Client: The target is a SUKH-3 domain containing protein from Streptomycetaceae.

Target sequence: MLSRHAPDDVPHAVFPAAIEAWAEFGGLSFDLSGAGRELARTPFLLDPICGLHLPRTLADLSRALDSRVAPLGEERYGQALLAIDEAGRVFSLDHTGEWFLGADLDQAVTTLVLGTRPERLRTVADAV

Starting minibinder: PSPSEARAEELLAELERAGIPPGDMAFLREIYRVMRAYAAEIDDPAKQEKIYRALERILRRVLELQRR

Folding the sequences together gives this model.
């Protein structure tokens, strides 16, 4: 069942970096658990439709980055949204904030698979 | 046209009739338009086909979720 959006929702951006990521990794599920290098590893899914119903969340990230963003997937069965920007940088968004996972999708997947600690976006903390 | 491109066109038409939220439908139209335009500029046929397959997969997945 699809979520309702406000009548004035703006379409998400579609751009080459997102298209390339969707073409290369779309539909892949990573069922991870256990200890990683710095953090416990958790499951994630690379599927752009995970963010279809979250236009406000993506718009907030786009403003924080001053860059267009597109949905990429989710972590922990939807507890965090995965997104990619025009430069190909990959981020994770949840209730604790925005996290930089890698400069491209390969690095971001490596971060998630190895369980290394992502970097919190400084601009979110400093914007207050 | 590639079989995946043809299937994506049919899926978009079905999605137009499926009654999904207007914001979601606007995004799906943008995905269709931009991915097709991007794929058309790709010289490598294998890469072009991967993009068409991804487009078909996205549209098919949304239609499946709508049918639940």
């Amino acid at each position: 069942m699809l979520s309702r959006h406000a009548p004035d929702d703006v379409p998400h951006a579609v751009f080459p970096a997102a298209i390339e990521a969707w073409a290369e990794f779309g539909g892949l599920s990573f069922d991870l658990s256990g200890a990683g290098r710095e953090l416990a590893r958790t499951p994630f899914l690379l599927d752009p439709i995970c963010g279809l119903h979250l236009p406000r969340t993506l718009a907030d990230l786009s403003r924080a980055l001053d860059s267009r963003v597109a949905p990429l997937g989710e972590e922990r069965y939807g507890q965090a949204l995965l997104a990619i920007d025009e430069a190909g940088r990959v981020f994770s968004l949840d209730h604790t904030g925005e996290w930089f996972l890698g400069a491209d999708l390969d690095q971001a997947v490596t971060t998630l698979v190895l369980g290394t600690r992502p970097e919190r976006l400084r601009t979110v903390a400093d914007a207050v | 046209p590639s079989p995946s491109e043809a299937r994506a066109e049919e899926l978009l038409a079905e999605l137009e009739r499926a009654g999904i939220p207007p914001g979601d439908m606007a995004f799906l139209r943008e995905i269709y338009r931009v991915m097709r335009a991007y794929a058309a500029e790709i010289d490598d046929p294998a890469k072009q086909e991967k993009i068409y397959r991804a487009l078909e997969r996205i549209l098919r997945r949304v239609l499946e979720l709508q049918r639940r």

Consultant: All structures and binding effects here are computed predictions, so experiments might show something different.

Client: Is F27T+K47Y in the binder expected to enhance or reduce affinity?

Consultant: It is expected to reduce it greatly. In the starting design, our reference, F27 sits against target H12, V14, L52 and P71, while K47 forms a salt bridge with target E20. The variant cannot be placed reliably, and losing either the ring or the charge could be responsible.

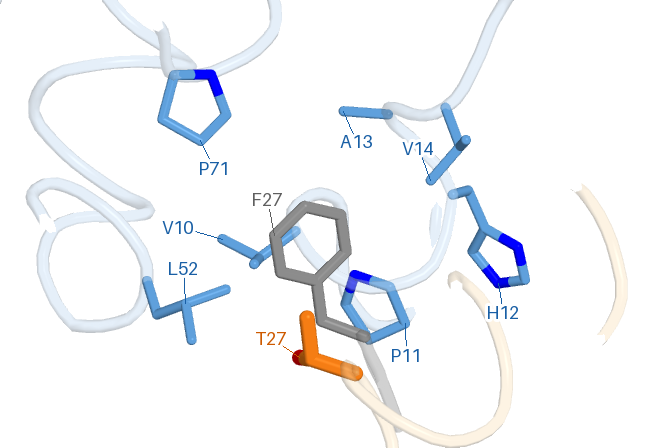
F27T near target H12, V14, L52 and P71, with the old side chain gray, the new one orange and target residues blue. The close-ups each come from a single predicted structure, whose polar contacts are dashed; only those that persist from model to model count as bonds in the text.

Client: A26M+I58L: keep or toss?

Consultant: Toss; predicted binding is far worse. Binder position 26 makes no lasting contact either way, while 58 trades target W22 and P48 for I49. Leucine's different branching may fit poorly there, though the pair doesn't isolate it.

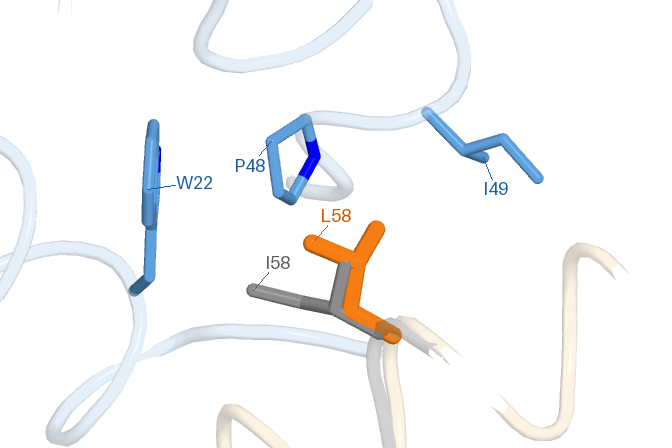
I58L with target W22, P48 and I49.

Client: How's binding affected by V62A?

Consultant: Positively, in the prediction, so this becomes the reference. Valine touches target I49 and L52; alanine keeps only I49, and binder R57 gains target G27. A smaller side chain may let the third helix settle more comfortably.

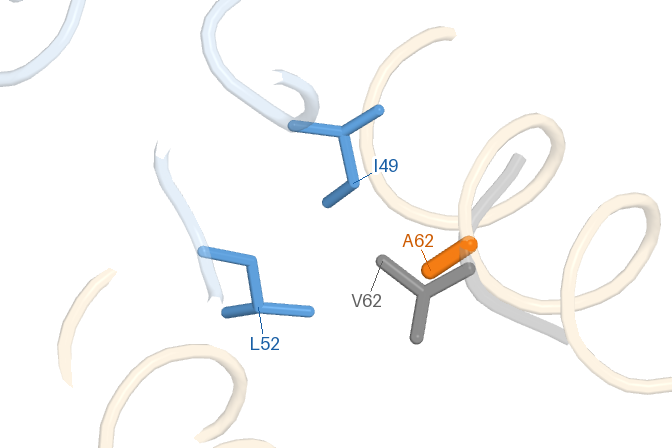
V62A with target I49 and L52.

Client: Does G23E make a better or a worse binder?

Consultant: Neither; predicted binding stays comparable, and the reference stands. Glycine has no stable contact and glutamate only grazes target P55, suggesting a peripheral position.

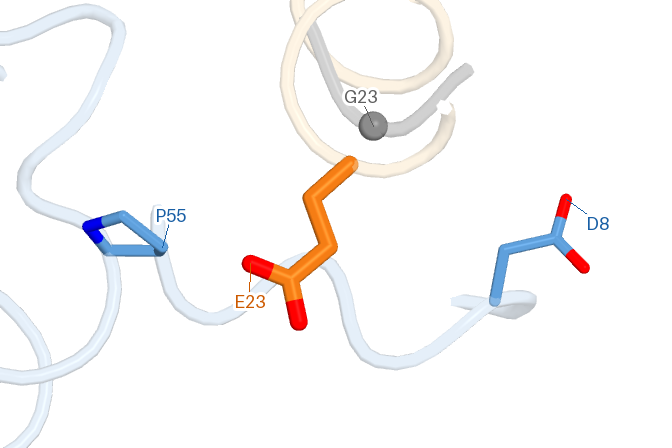
G23E with target D8 and P55.

Client: For R61L+A62Q, which way does binding move?

Consultant: Sharply downward, as modelled. Leucine gives up R61's salt bridge to target D47 and only brushes D47 and I49. Glutamine at 62 meets target L52 instead of I49. Both lost charge pairing and added bulk may contribute.

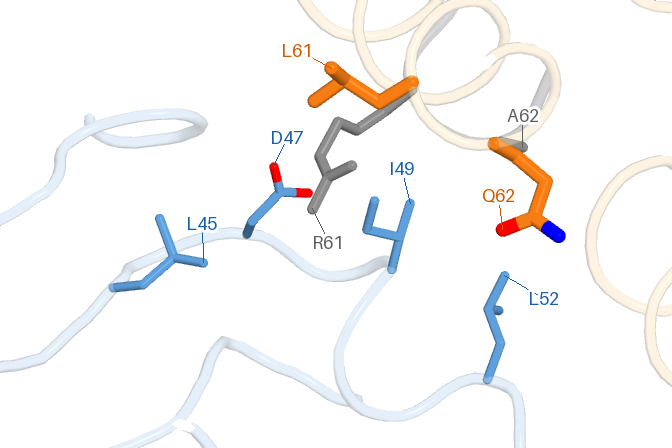
R61L+A62Q with target L45, D47, I49 and L52.

Client: Is the L28K variant expected to keep, gain or lose binding?

Consultant: It is expected to lose a great deal. Both side chains merely skim target I49, so the contacts don't explain the drop.

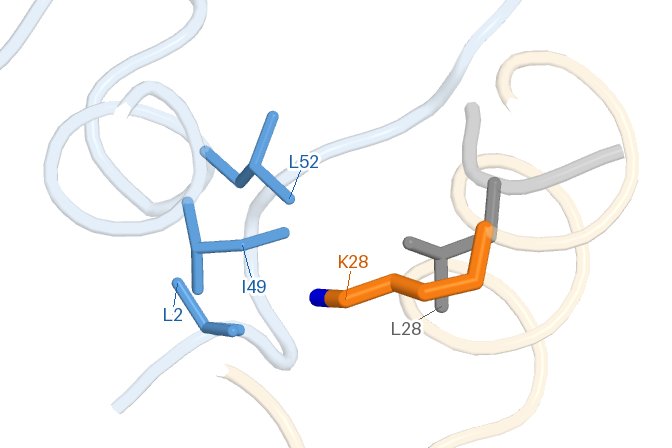
L28K with target L2, I49 and L52.

Client: Should D24E+L65R enhance or reduce affinity?

Consultant: It is expected to enhance it, and both mutations join V62A in the reference. The longer E24 keeps target L52 and adds H53. R65 exchanges leucine's contact with target I49 for a salt bridge to E74. The binder also shifts, bringing its F27, I31 and V34 against target W22, P48 and I19, respectively. Neither mutation can be credited alone.

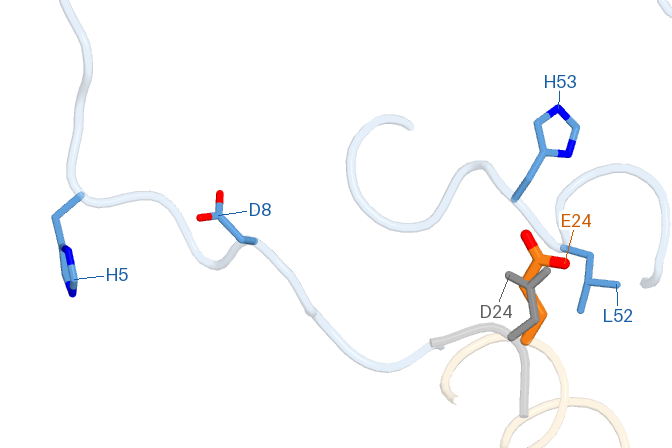
D24E with target H5, D8, L52 and H53.

Client: E24L+F27L: keep or toss?

Consultant: Toss; computed binding worsens greatly. L24 still meets target L52 and H53, but L27 retains only L52, losing H12, W22 and P71. The binder moves, and its I31 leaves target W22 and P48. Leucine plausibly cannot span the patch the aromatic ring covers, though E24L may also matter.

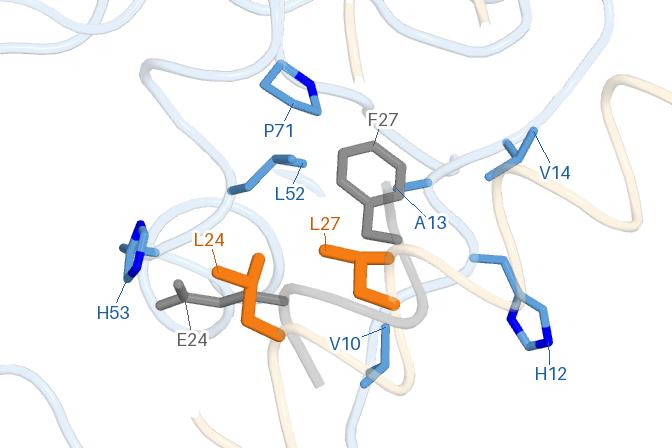
E24L+F27L with target H12, L52, H53 and P71.

Client: How's binding affected by I58R?

Consultant: Very negatively, by prediction. I58 nestles against target G26, D47 and P48, whereas the variant has no dependable bound arrangement. A long, charged side chain probably doesn't fit this spot, even with an acid nearby.

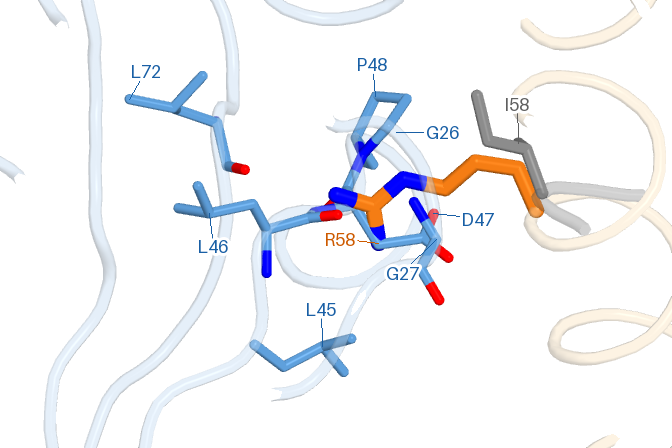
I58R laid onto the earlier design's pose, with target G26, D47 and P48.

Client: Does E24D+R61E make a better or a worse binder?

Consultant: A worse one, as modelled. D24 retains target L52 and H53. R61, however, pairs with target D47, hydrogen-bonds to the G27 backbone and lies against L45 and I49. Glutamate instead puts negative charge beside D47, and the binder shifts. Repulsion is a likely contributor.

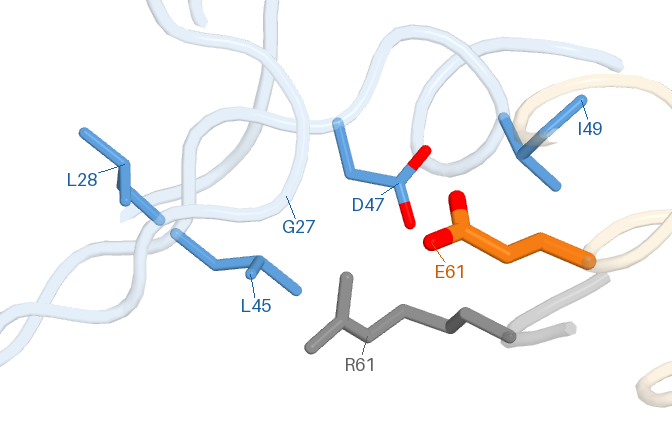
R61E with target G27, L45, D47 and I49.

Client: For A54T+R57F, which way does binding move?

Consultant: Downward, in the prediction. Threonine adds target W22 to alanine's contact with A23. Phenylalanine rests on target G26 and G27 but cannot make R57's hydrogen bond to the G26 backbone. The binder also shifts, its F27 leaving target W22 and its I31 leaving P48; these losses may outweigh the gains.

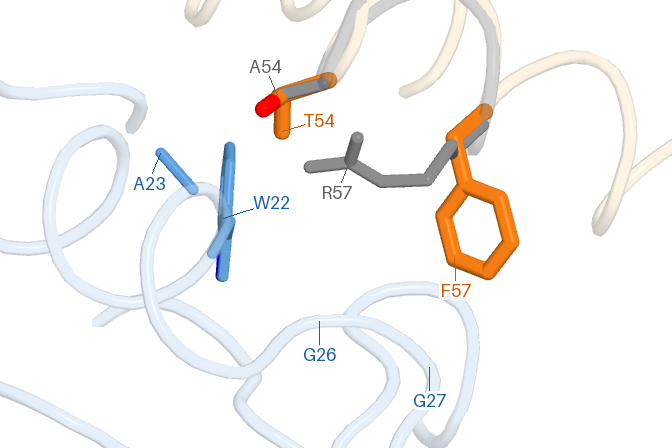
A54T+R57F with target W22, A23, G26 and G27, the old binder laid onto the new pose.

Client: Should R61M+R65Y keep, gain or lose binding?

Consultant: It is predicted to lose binding. The salt bridges to target D47 and E74 both disappear as the binder moves, leaving M61 grazing D47 and Y65 grazing H53. Neutral side chains seem poor partners for these acids.

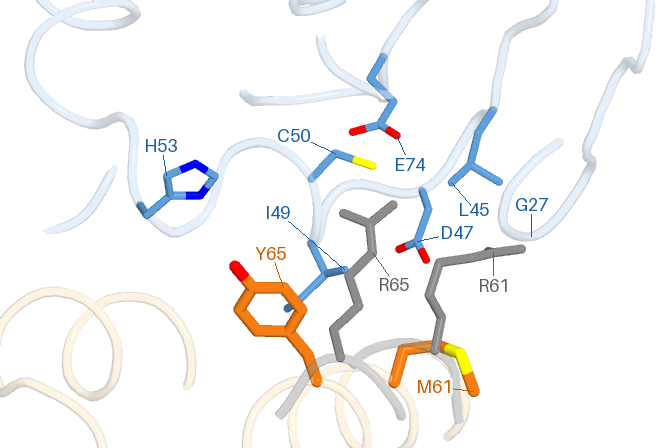
R61M+R65Y with target D47, H53 and E74.

Client: Is L28M+Y38V affinity-enhancing or affinity-reducing?

Consultant: It is expected to be strongly reducing. Binder position 28 switches from target L52 to I49. Y38 covers target I19, E20 and A23, while the short valine hardly reaches I19. That lost coverage may matter, but the two effects can't be separated.

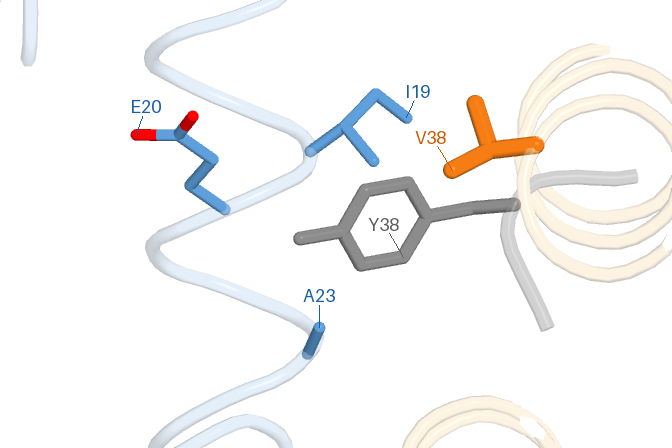
Y38V with target I19, E20 and A23.

Client: I51M+A62L: keep or toss?

Consultant: Toss; modelled binding is much worse. Position 51 moves from target A23 to I19, and 62 stays on I49. Binder E24, L28 and M35 lose target H53, L52 and W22, respectively. Crowding at 62 would agree with V62A, though methionine could share the blame.

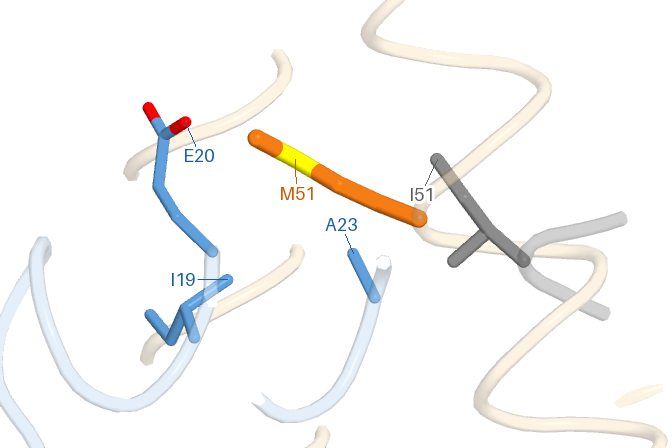
I51M with target I19, E20 and A23.

Client: How's binding affected by I31Y?

Consultant: Predicted binding falls steeply. Tyrosine touches target W22 and P48 just as isoleucine does, but the binder shifts and its F27 loses target W22 and P71. The larger ring appears to disrupt neighboring packing.

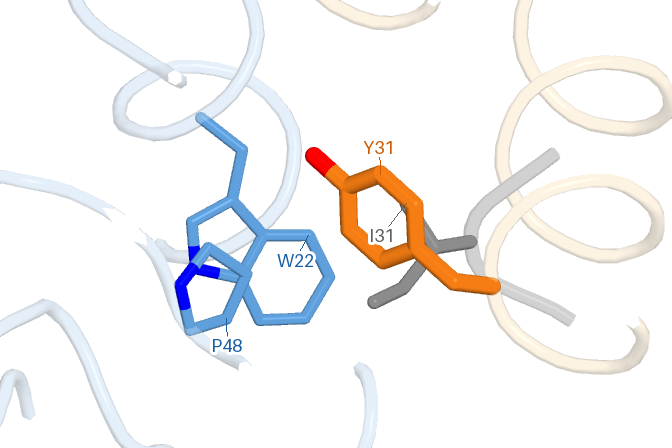
I31Y with target W22 and P48.

Client: Does I31Q+R65K make a better or a worse binder?

Consultant: A far worse one, by prediction. Glutamine stays against target W22 and P48, but brings a polar amide to a largely nonpolar surface. Lysine, although positive, loses R65's salt bridge to target E74 and finds no steady partner. Either could be costly.

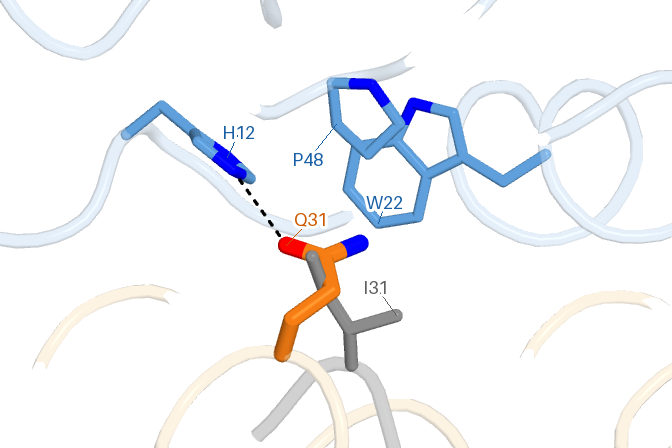
I31Q with target H12, W22 and P48.

Client: For M35Y, which way does binding move?

Consultant: Far downward, as computed. M35 lies against target W22 and A23, while the variant's placement is uncertain. A rigid ring may not fit where flexible methionine does.

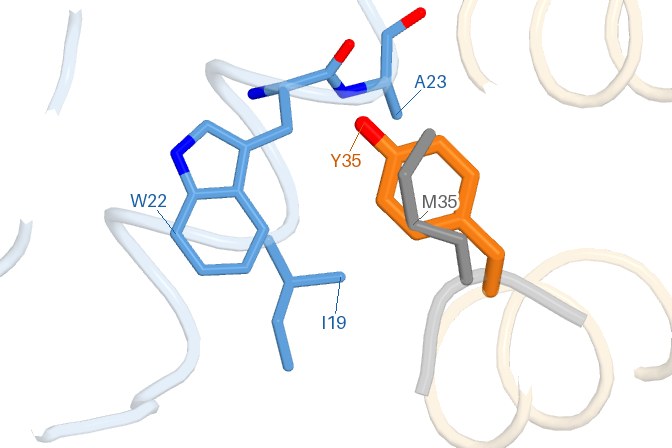
M35Y laid onto the earlier design's pose, with target I19, W22 and A23.

Client: Which design is best overall?

Consultant: D24E+V62A+L65R, which has a confidently modelled interface and is predicted to bind far better than the start.

Final sequence: PSPSEARAEELLAELERAGIPPGEMAFLREIYRVMRAYAAEIDDPAKQEKIYRALERILRRALERQRR

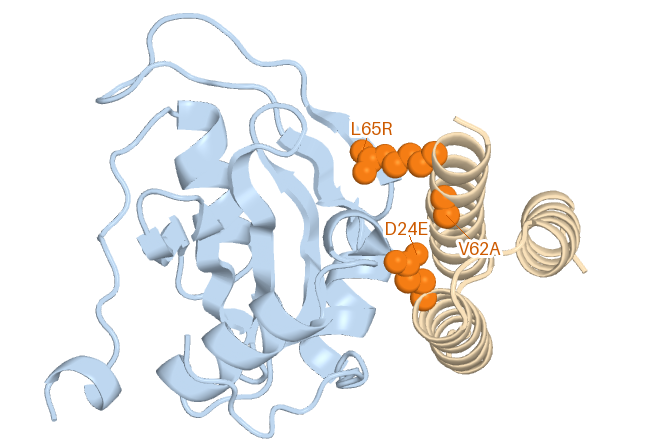
The final complex, with the target pale blue, the binder pale orange and side chains that differ from the start as orange spheres.

Client: What does this target want from a binder?

Consultant: The predictions favor closely fitted nonpolar packing, flanked by arginines. On the binder's second helix, that means aromatic F27 across target H12, W22, L52 and P71, leucine at 28 on L52, compact I31 on W22 and P48, flexible M35 on W22 and A23, and broad Y38 over I19, E20 and A23. Binder E24 rests against target L52 and H53.

On the third helix, they favor isoleucine at 58 beside target P48 and a small alanine at 62 against I49. Binder R57 and R61 hydrogen-bond to the target backbone at G26 and G27, while R61 and R65 pair with target D47 and E74.

The predictions argue against tyrosine at binder positions 31 and 35 and positive charge at 28 and 58. Less certainly, because the evidence comes from paired mutations, they also disfavor shrinking the aromatics, enlarging position 62 or replacing those arginines.